The starting design is an 87-residue helical minibinder modeled against a DUF1877 domain-containing protein from Streptomycetaceae.

Target sequence: MRGMSIEMQLRVMPESEIREDWAWLEEFMGAAGDFDRFQAERRAGIAEVVEYHFPALHEVYKAAYTLRGSPDWELPVFGGSPVHHATYDQPPFLILRPTQVREVADFLDAVSFDDLWDAARPKVLPPFSAFDEAEVKGWFLTHHTDLQAFYTRTVPTGHAVVKAFWY

Starting binder: GVRQEHENFRESFKNSPGAQEALRLLLEAGYSPYLKFLAQAAIAMIRNKIAEGSKKTLDELFEDFKVEFVASDEDIEILKKYIGGVV

Predicted structure:
């Protein structure tokens, strides 16, 4: 277990309300820092989080390109239009527009998590060697399922998704 | 809590013009937000290990980072090129 805490947070936003301004986005995404409000938004289906494991989950999705040439494998985690801080030393915010939200949902619906896991496990498992593989796979399946539900639920709203990375 | 630790960590990067320049150059070369994330994480992890007194070489520290963040050999070589001089 590393001593550094990292997470990816996602929030739904009507496309017309988004400003491509780093400070505005920091304020918008920072409202999710209140734990009780963030959990209420998750229950309402307008926010989601992947704690610690999002970089490795990105590698799991990379297997979709290797196995089948599937495009859009980058979209669930690090995809989107970046908004960078002027000094480049802060994480970017990423914006997925409604069309891209549909592309992510379609990608997640089309992949077989078991196939992705079987291809990715040689790279993904070693950092988690203290744990049984079935337990580790279960963590990543839960993240996958949560993202799949979040993106799928968002498609009919016509809204965008803003991603923040805290590290 | 965790949020406060993230903000304290980000504040420490504000005063690192060398790291800021390295990250700017990486993005100007056309590399993705994912590679920028890896670069920032590598700077943070490796600087922390050095500050804690690690005796590992820079190459060994990048190898440890590669395993932890599930990075490719290609990504590590790009990171060494852009940030090796600021860690």
């Amino acid at each position: 277990m590393r001593g550094m805490s990292i997470e990816m947070q996602l929030r739904v936003m009507p496309e017309s309300e988004i400003r491509e301004d780093w400070a505005w986005l920091e304020e918008f995404m920072g409202a999710a820092g209140d734990f009780d409000r963030f959990q209420a938004e998750r229950r309402a289906g307008i926010a989601e989080v992947v704690e610690y494991h999002f970089p490795a989950l990105h590698e799991v999705y990379k297997a979709a390109y290797t196995l089948r040439g599937s495009p859009d494998w980058e979209l669930p985690v690090f995809g989107g239009s970046p908004v960078h801080h002027a000094t480049y030393d802060q994480p970017p915010f990423l914006i997925l527009r409604p069309t891209q939200v549909r592309e992510v949902a379609d990608f997640l619906d089309a992949v077989s998590f078991d196939d992705l896991w079987d291809a990715a496990r040689p790279k993904v498992l070693p950092p988690f060697s203290a744990f049984d593989e079935a337990e580790v796979k279960g963590w990543f399946l839960t993240h996958h399922t949560d993202l799949q539900a979040f993106y799928t639920r968002t498609v009919p709203t016509g809204h965008a998704v803003v991603k923040a990375f805290w590290y | 809590g965790v949020r406060q630790e993230h903000e304290n960590f980000r504040e420490s990067f504000k005063n690192s013009p060398g790291a800021q320049e390295a990250l700017r150059l990486l993005l100007e070369a056309g590399y993705s937000p994912y590679l920028k994330f890896l670069a920032q994480a590598a700077i943070a992890m490796i600087r922390n290990k050095i500050a804690e007194g690690s005796k590992k070489t820079l190459d060994e520290l990048f190898e440890d980072f590669k395993v932890e963040f599930v990075a490719s050999d290609e990504d590590i070589e790009i990171l060494k090129k852009y940030i090796g001089g600021v860690v």

Binder helix 1 lies against residues near both ends of the target chain, while helix 2 follows the target loop carrying His84, Tyr88 and Asp89. Helix 3 spans that loop and a hydrophobic patch around target Phe54 and Phe78. Helix 4 and the loop after it reach target Pro55 and Lys123.

All structures and binding effects here are computed estimates that no experiment has tested. Each variant is made from, and compared with, the parent sequence, meaning the best design so far. Residues belong to the binder unless marked as the target's.

## Position 14

How does Lys14 to Tyr in helix 1 affect binding?

It is predicted to weaken binding. Lys14 only grazes target Asp89 and Gln90, and the variant cannot be placed reliably. Losing a positive charge near the acidic target Asp89 may be the cause.

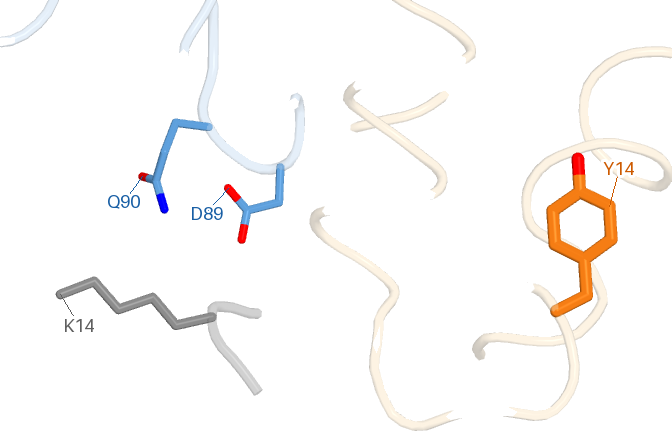
Lys14 to Tyr overlaid on the parent pose, with the old side chain gray, the new one orange, and target Asp89 and Gln90 blue. The close-ups each come from a single predicted structure, whose polar contacts are dashed; the text goes by what most predictions agree on, which may be fewer bonds.

## Position 24

What follows from Arg24 to Val in helix 2?

The substitution is computed to be unfavorable. Arg24 rests against target Tyr88, a ring that valine may be too short to reach, although the variant's placement is uncertain.

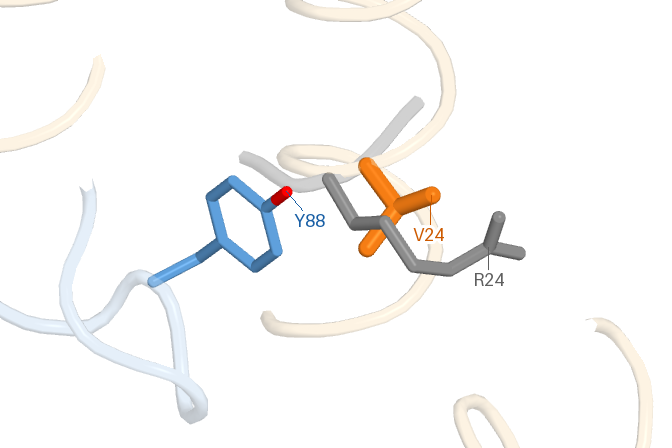
Arg24 to Val beside target Tyr88.

## Position 37

How does Phe37 to Leu in helix 3 fare?

Weaker binding is predicted. Phe37 nestles among target Phe54, Pro55, Phe78 and Tyr167. No dependable pose emerges with leucine, which probably fills this largely aromatic pocket less well than a broad, flat ring.

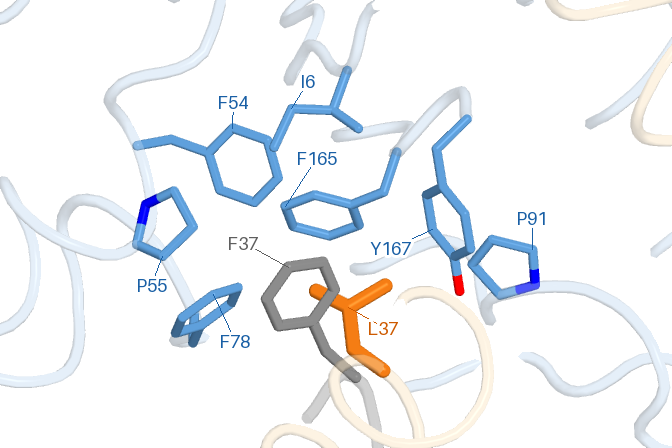
Phe37 to Leu among target Phe54, Pro55, Phe78 and Tyr167.

## Position 70

What does Val70 to Glu do in the loop after helix 4?

It is predicted to weaken binding. Val70 touches target Ala56, Glu59, Lys123 and Val124. The variant's position is unresolved, but a carboxylate would plausibly be repelled by target Glu59 and be costly to bury.

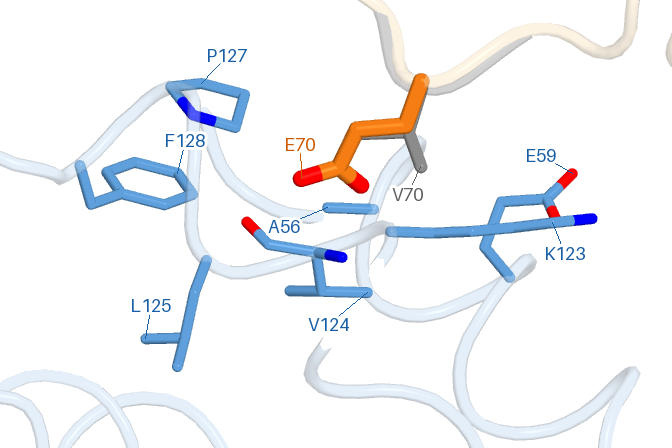
Val70 to Glu overlaid on the parent pose, near target Ala56, Glu59, Lys123 and Val124.

## Positions 9, 37 and 69

What happens when Phe9 to Lys, Phe37 to Leu and Phe69 to Tyr are combined?

The combination is computed to be unfavorable. In the parent sequence, Phe9 contacts target Met4 and Tyr167, Phe37 fills the aromatic pocket, and Phe69 meets target Pro55. The variant has no trustworthy pose. Leu37, unfavorable alone, may suffice to explain this, leaving the other substitutions' effects unknown.

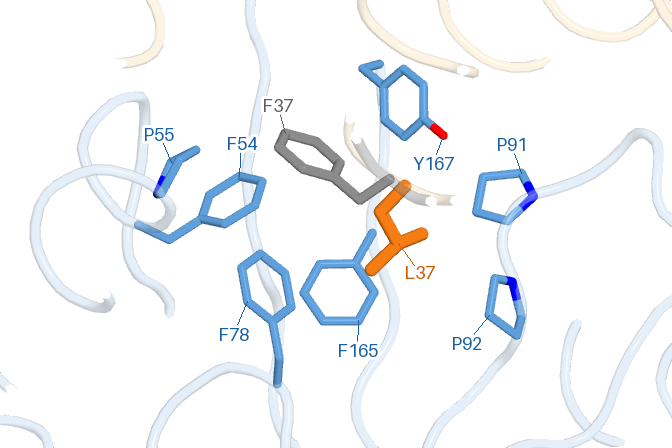
Phe37 to Leu in the combined variant, with target Phe54, Phe78, Phe165 and Tyr167.

## Position 27

What is the effect of Leu27 to Val in helix 2?

It is predicted to strengthen binding greatly, and Val27 enters the parent sequence. Both side chains lie against target His84 and Tyr88. Lys36 shifts its packing from target Tyr88 to His84 and Arg10 reaches target Pro91, while Phe69 and Val70 lose target Pro55 and Ala56, respectively. The shorter valine may let the helix seat better, though the contacts do not fully explain so large a gain.

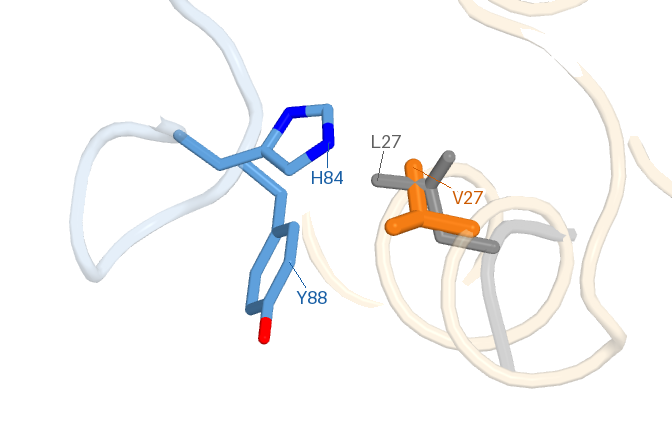
Leu27 to Val against target His84 and Tyr88.

## Position 40

How does the interface respond to Gln40 to Tyr in helix 3?

Binding is predicted to weaken. Gln40 hydrogen-bonds to target Tyr167 and the backbone of target Asp89. Tyrosine instead bonds to the target backbone at Tyr88 and Gln90 and packs broadly along that loop. Arg10 gains a salt bridge to target Glu26, but Gln20 loses its hydrogen bond to target Asp89 and Leu23 leaves target Tyr88. In this sequence, the ring may be accommodated at helix 2's expense.

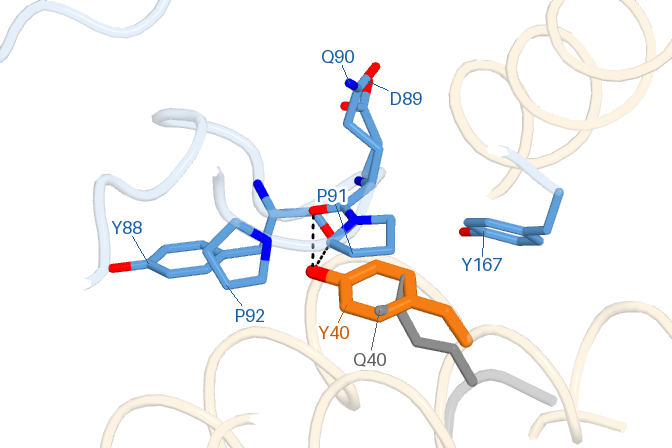
Gln40 to Tyr beside target Tyr88, Asp89, Gln90 and Tyr167.

## Positions 20, 23 and 70

What comes of making Gln20 to Glu, Leu23 to Met and Val70 to Glu together?

Much weaker binding is predicted, with no reliable pose. Gln20 hydrogen-bonds to target Asp89, Leu23 touches target Tyr88 and Asp89, and Val70 adjoins target Glu59. Both glutamates could therefore face like charges, though only Glu70 has been examined alone.

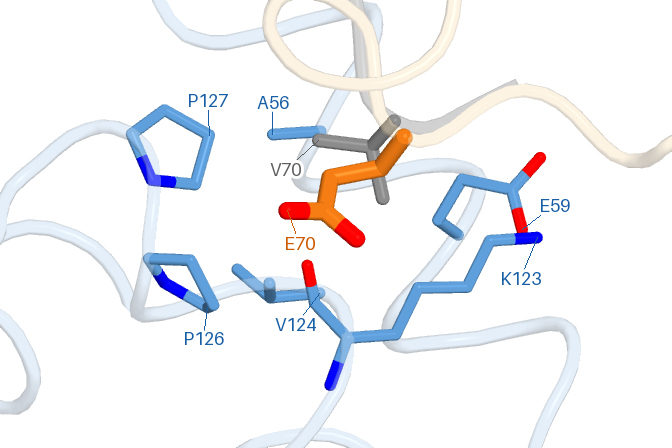
Val70 to Glu from the combined variant, overlaid on the parent pose near target Glu59, Lys123 and Pro127.

## Position 27 again

Where does Val27 to Met lead?

It is computed to be strongly unfavorable. Val27 fits against target His84 and Tyr88, whereas the methionine variant finds no convincing placement. With valine ahead of both leucine and methionine, this site seems to prefer a compact side chain.

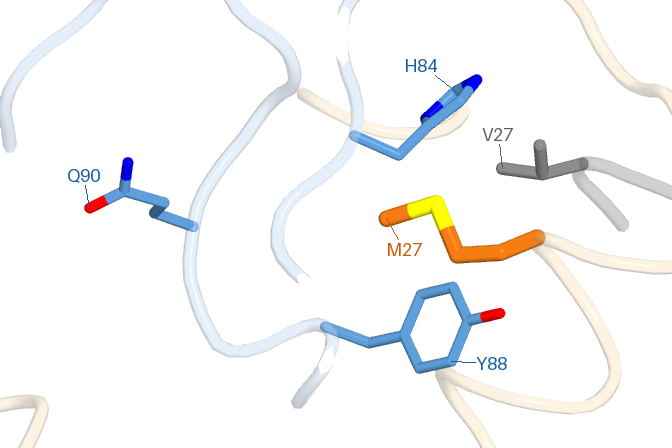
Val27 to Met near target His84, Tyr88 and Gln90.

## Position 23

How does Leu23 to Lys in helix 2 turn out?

It is predicted to weaken binding sharply. Leu23 lies against target Tyr88 and Asp89, and the variant's contacts cannot be assigned with confidence. Lysine could in principle pair with the aspartate, but nonpolar cover for the tyrosine appears to matter more.

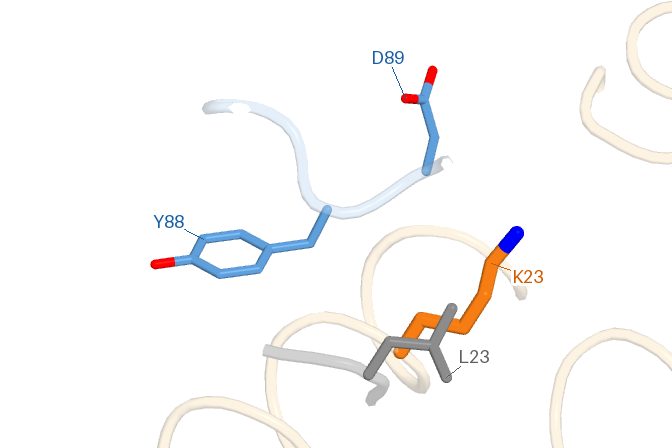
Leu23 to Lys beside target Tyr88 and Asp89.

## Position 13

What does Phe13 to Met in helix 1 bring?

Stronger binding is predicted, so Met13 is carried forward. Phe13 only brushes target Asp89 and Tyr167 in the parent sequence, while methionine settles against that aspartate, perhaps because it bends where a ring cannot. Elsewhere, Phe9 gains target Met1, and Lys36 loses its hydrogen bond to target His84 and its contact with target Pro92.

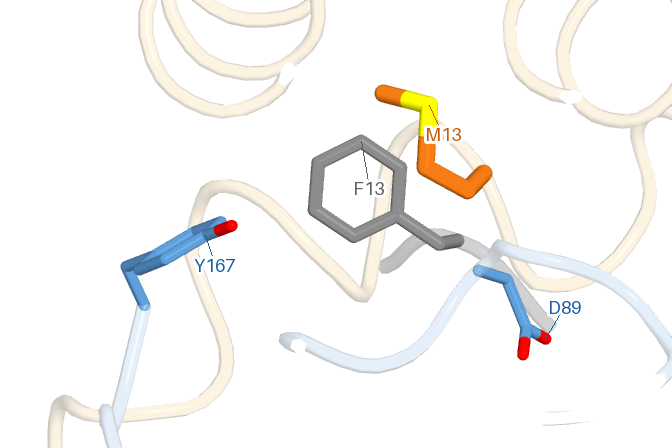
Phe13 to Met near target Asp89 and Tyr167.

## Position 34

How does Tyr34 to Arg in helix 3 compare?

It is computed to be about neutral, and the parent sequence keeps Tyr34. Both residues lean on target His58 and Phe78, and arginine replaces a hydrogen bond to target Glu59 with a salt bridge. The cost of stripping water from the charges may offset their attraction.

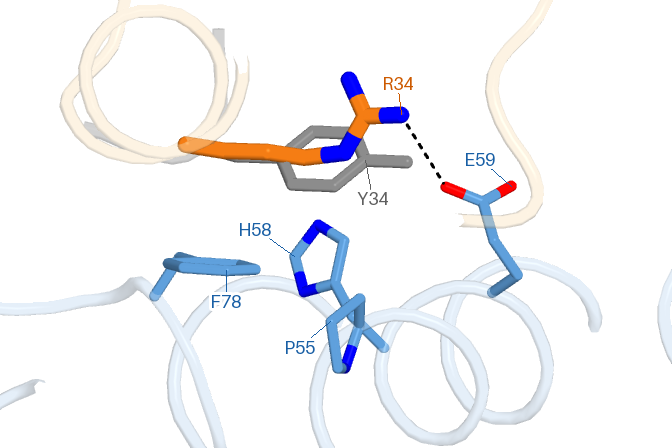
Tyr34 to Arg with target His58, Glu59 and Phe78.

## Position 68

What results from Glu68 to Met in helix 4?

Binding is predicted to weaken greatly. Either side chain merely skims target Met1 and Pro127, with methionine also near target Arg2. Phe9 loses target Met1 and Met13 loses target Asp89, while Lys36 regains its hydrogen bond to target His84. These mixed shifts do not explain the size of the loss.

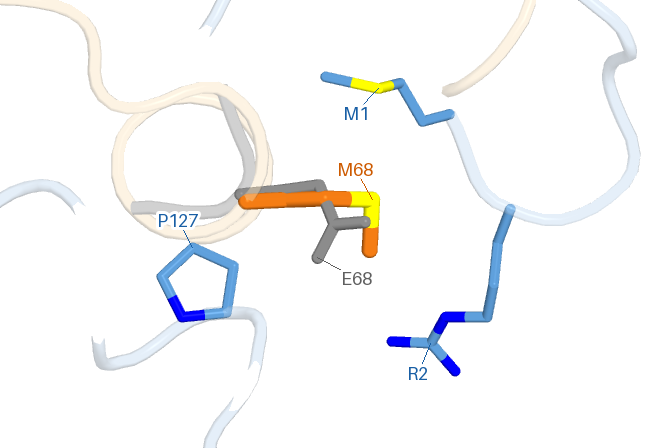
Glu68 to Met near target Met1, Arg2 and Pro127.

## Position 1

What about Gly1 to Gln at the binder's amino terminus?

Predicted binding is essentially unchanged, and Gly1 stays. Glycine scarcely reaches target Ser5 and Glu51, and glutamine makes no lasting contact, as might be expected of a flexible chain end.

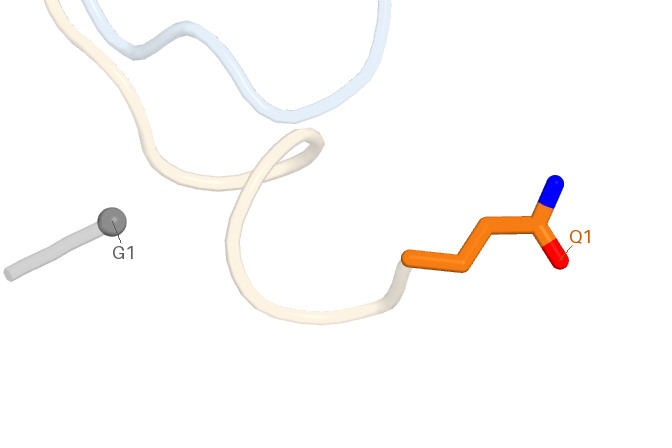
Gly1 to Gln with the old binder overlaid on the new pose and no target residue close enough to draw.

## Position 9

Which way does Phe9 to Asn in helix 1 move binding?

The substitution is computed to be favorable and joins the parent sequence. Phe9 contacts target Met1, Met4 and Tyr167. Asparagine keeps only the tyrosine but adds a hydrogen bond to its backbone, suggesting that a small polar group suits the target's carboxyl end. Along the helix, Val2 gains target Ser5, His6 gains target Glu7, and Arg10 forms a salt bridge with target Glu26.

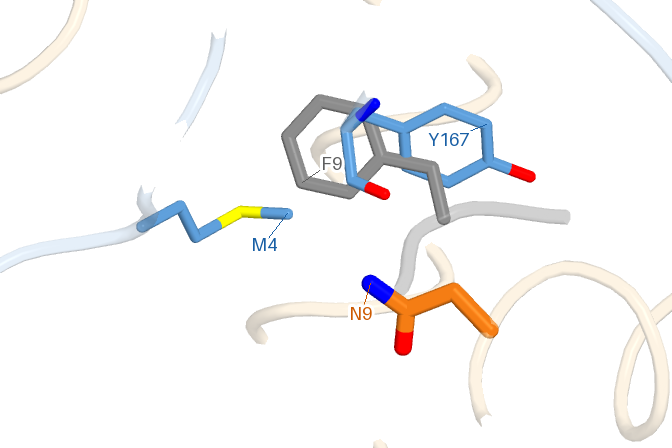
Phe9 to Asn near target Met4 and Tyr167, with the old binder overlaid on the new pose.

## Positions 2, 5 and 69

How do Val2 to Met, Glu5 to Arg and Phe69 to Ile perform together?

They are predicted to weaken binding. Met2 keeps valine's contact with target Ser5. Arg5 still hydrogen-bonds to that serine, but its backbone partner shifts from target Ser5 to Gly3. Ile69 retains target Met4 and Pro55 while losing target Ile6. Reduced packing may contribute, but no substitution can be singled out.

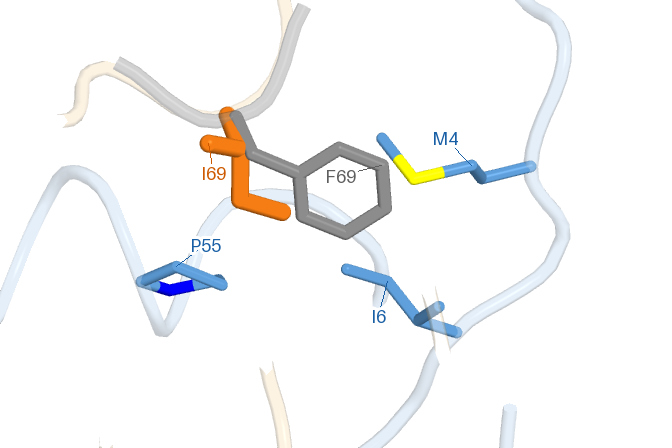
Phe69 to Ile beside target Met4, Ile6 and Pro55.

## Positions 23, 34 and 40

What is the joint effect of Leu23 to Ile, Tyr34 to Arg and Gln40 to Tyr?

The set is predicted to strengthen binding, and all three are kept. Ile23 preserves contact with target Tyr88, and Arg34 turns the hydrogen bond with target Glu59 into a salt bridge. Tyr40 trades hydrogen bonds with target Asp89 and Tyr167 for bonds to the target backbone at Tyr88 and Gln90. Lys36 releases target Tyr88 and bonds to target His84.

In earlier parent sequences, Tyr40 alone is computed to be unfavorable and Arg34 neutral. Here position 23 keeps its hold on target Tyr88 despite the new ring, so the substitutions may cooperate, though the intervening changes in helix 1 could also matter.

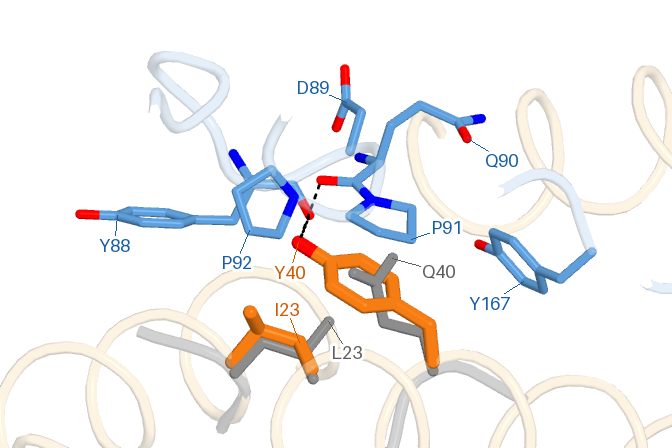
Gln40 to Tyr and Leu23 to Ile around target Tyr88, Asp89, Gln90 and Tyr167.

## What the predictions favor

The best design overall carries Asn9, Met13, Ile23, Val27, Arg34 and Tyr40, and is predicted to bind far more strongly than the starting design.

Final binder: GVRQEHENNRESMKNSPGAQEAIRLLVEAGYSPRLKFLAYAAIAMIRNKIAEGSKKTLDELFEDFKVEFVASDEDIEILKKYIGGVV

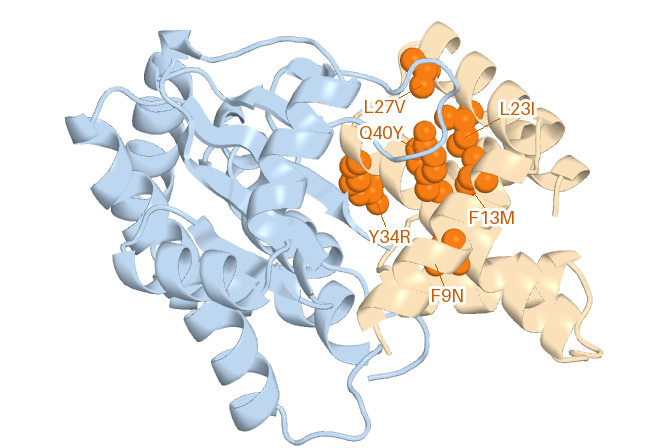
The final complex, with the target pale blue, the binder pale orange and side chains that differ from the start as orange spheres.

Against target His84 and Tyr88, the predictions favor compact valine at binder position 27, a branched hydrophobic residue at 23, and arginine over valine at 24. The target's aromatic pocket favors phenylalanine over leucine at 37. In helix 1, flexible Met13 suits the surface at target Asp89, and Asn9 supplies a hydrogen bond to target Tyr167. Position 34 accepts tyrosine or arginine, each combining packing with a polar link to target Glu59. Tyr40 is favored only in combination with other substitutions.

The models argue against longer side chains at 27, lysine at 23, and glutamate in place of nonpolar Val70 beside target Glu59. They also disfavor replacing Lys14 with tyrosine or Glu68 with methionine, even though those charged residues make little direct contact with the target.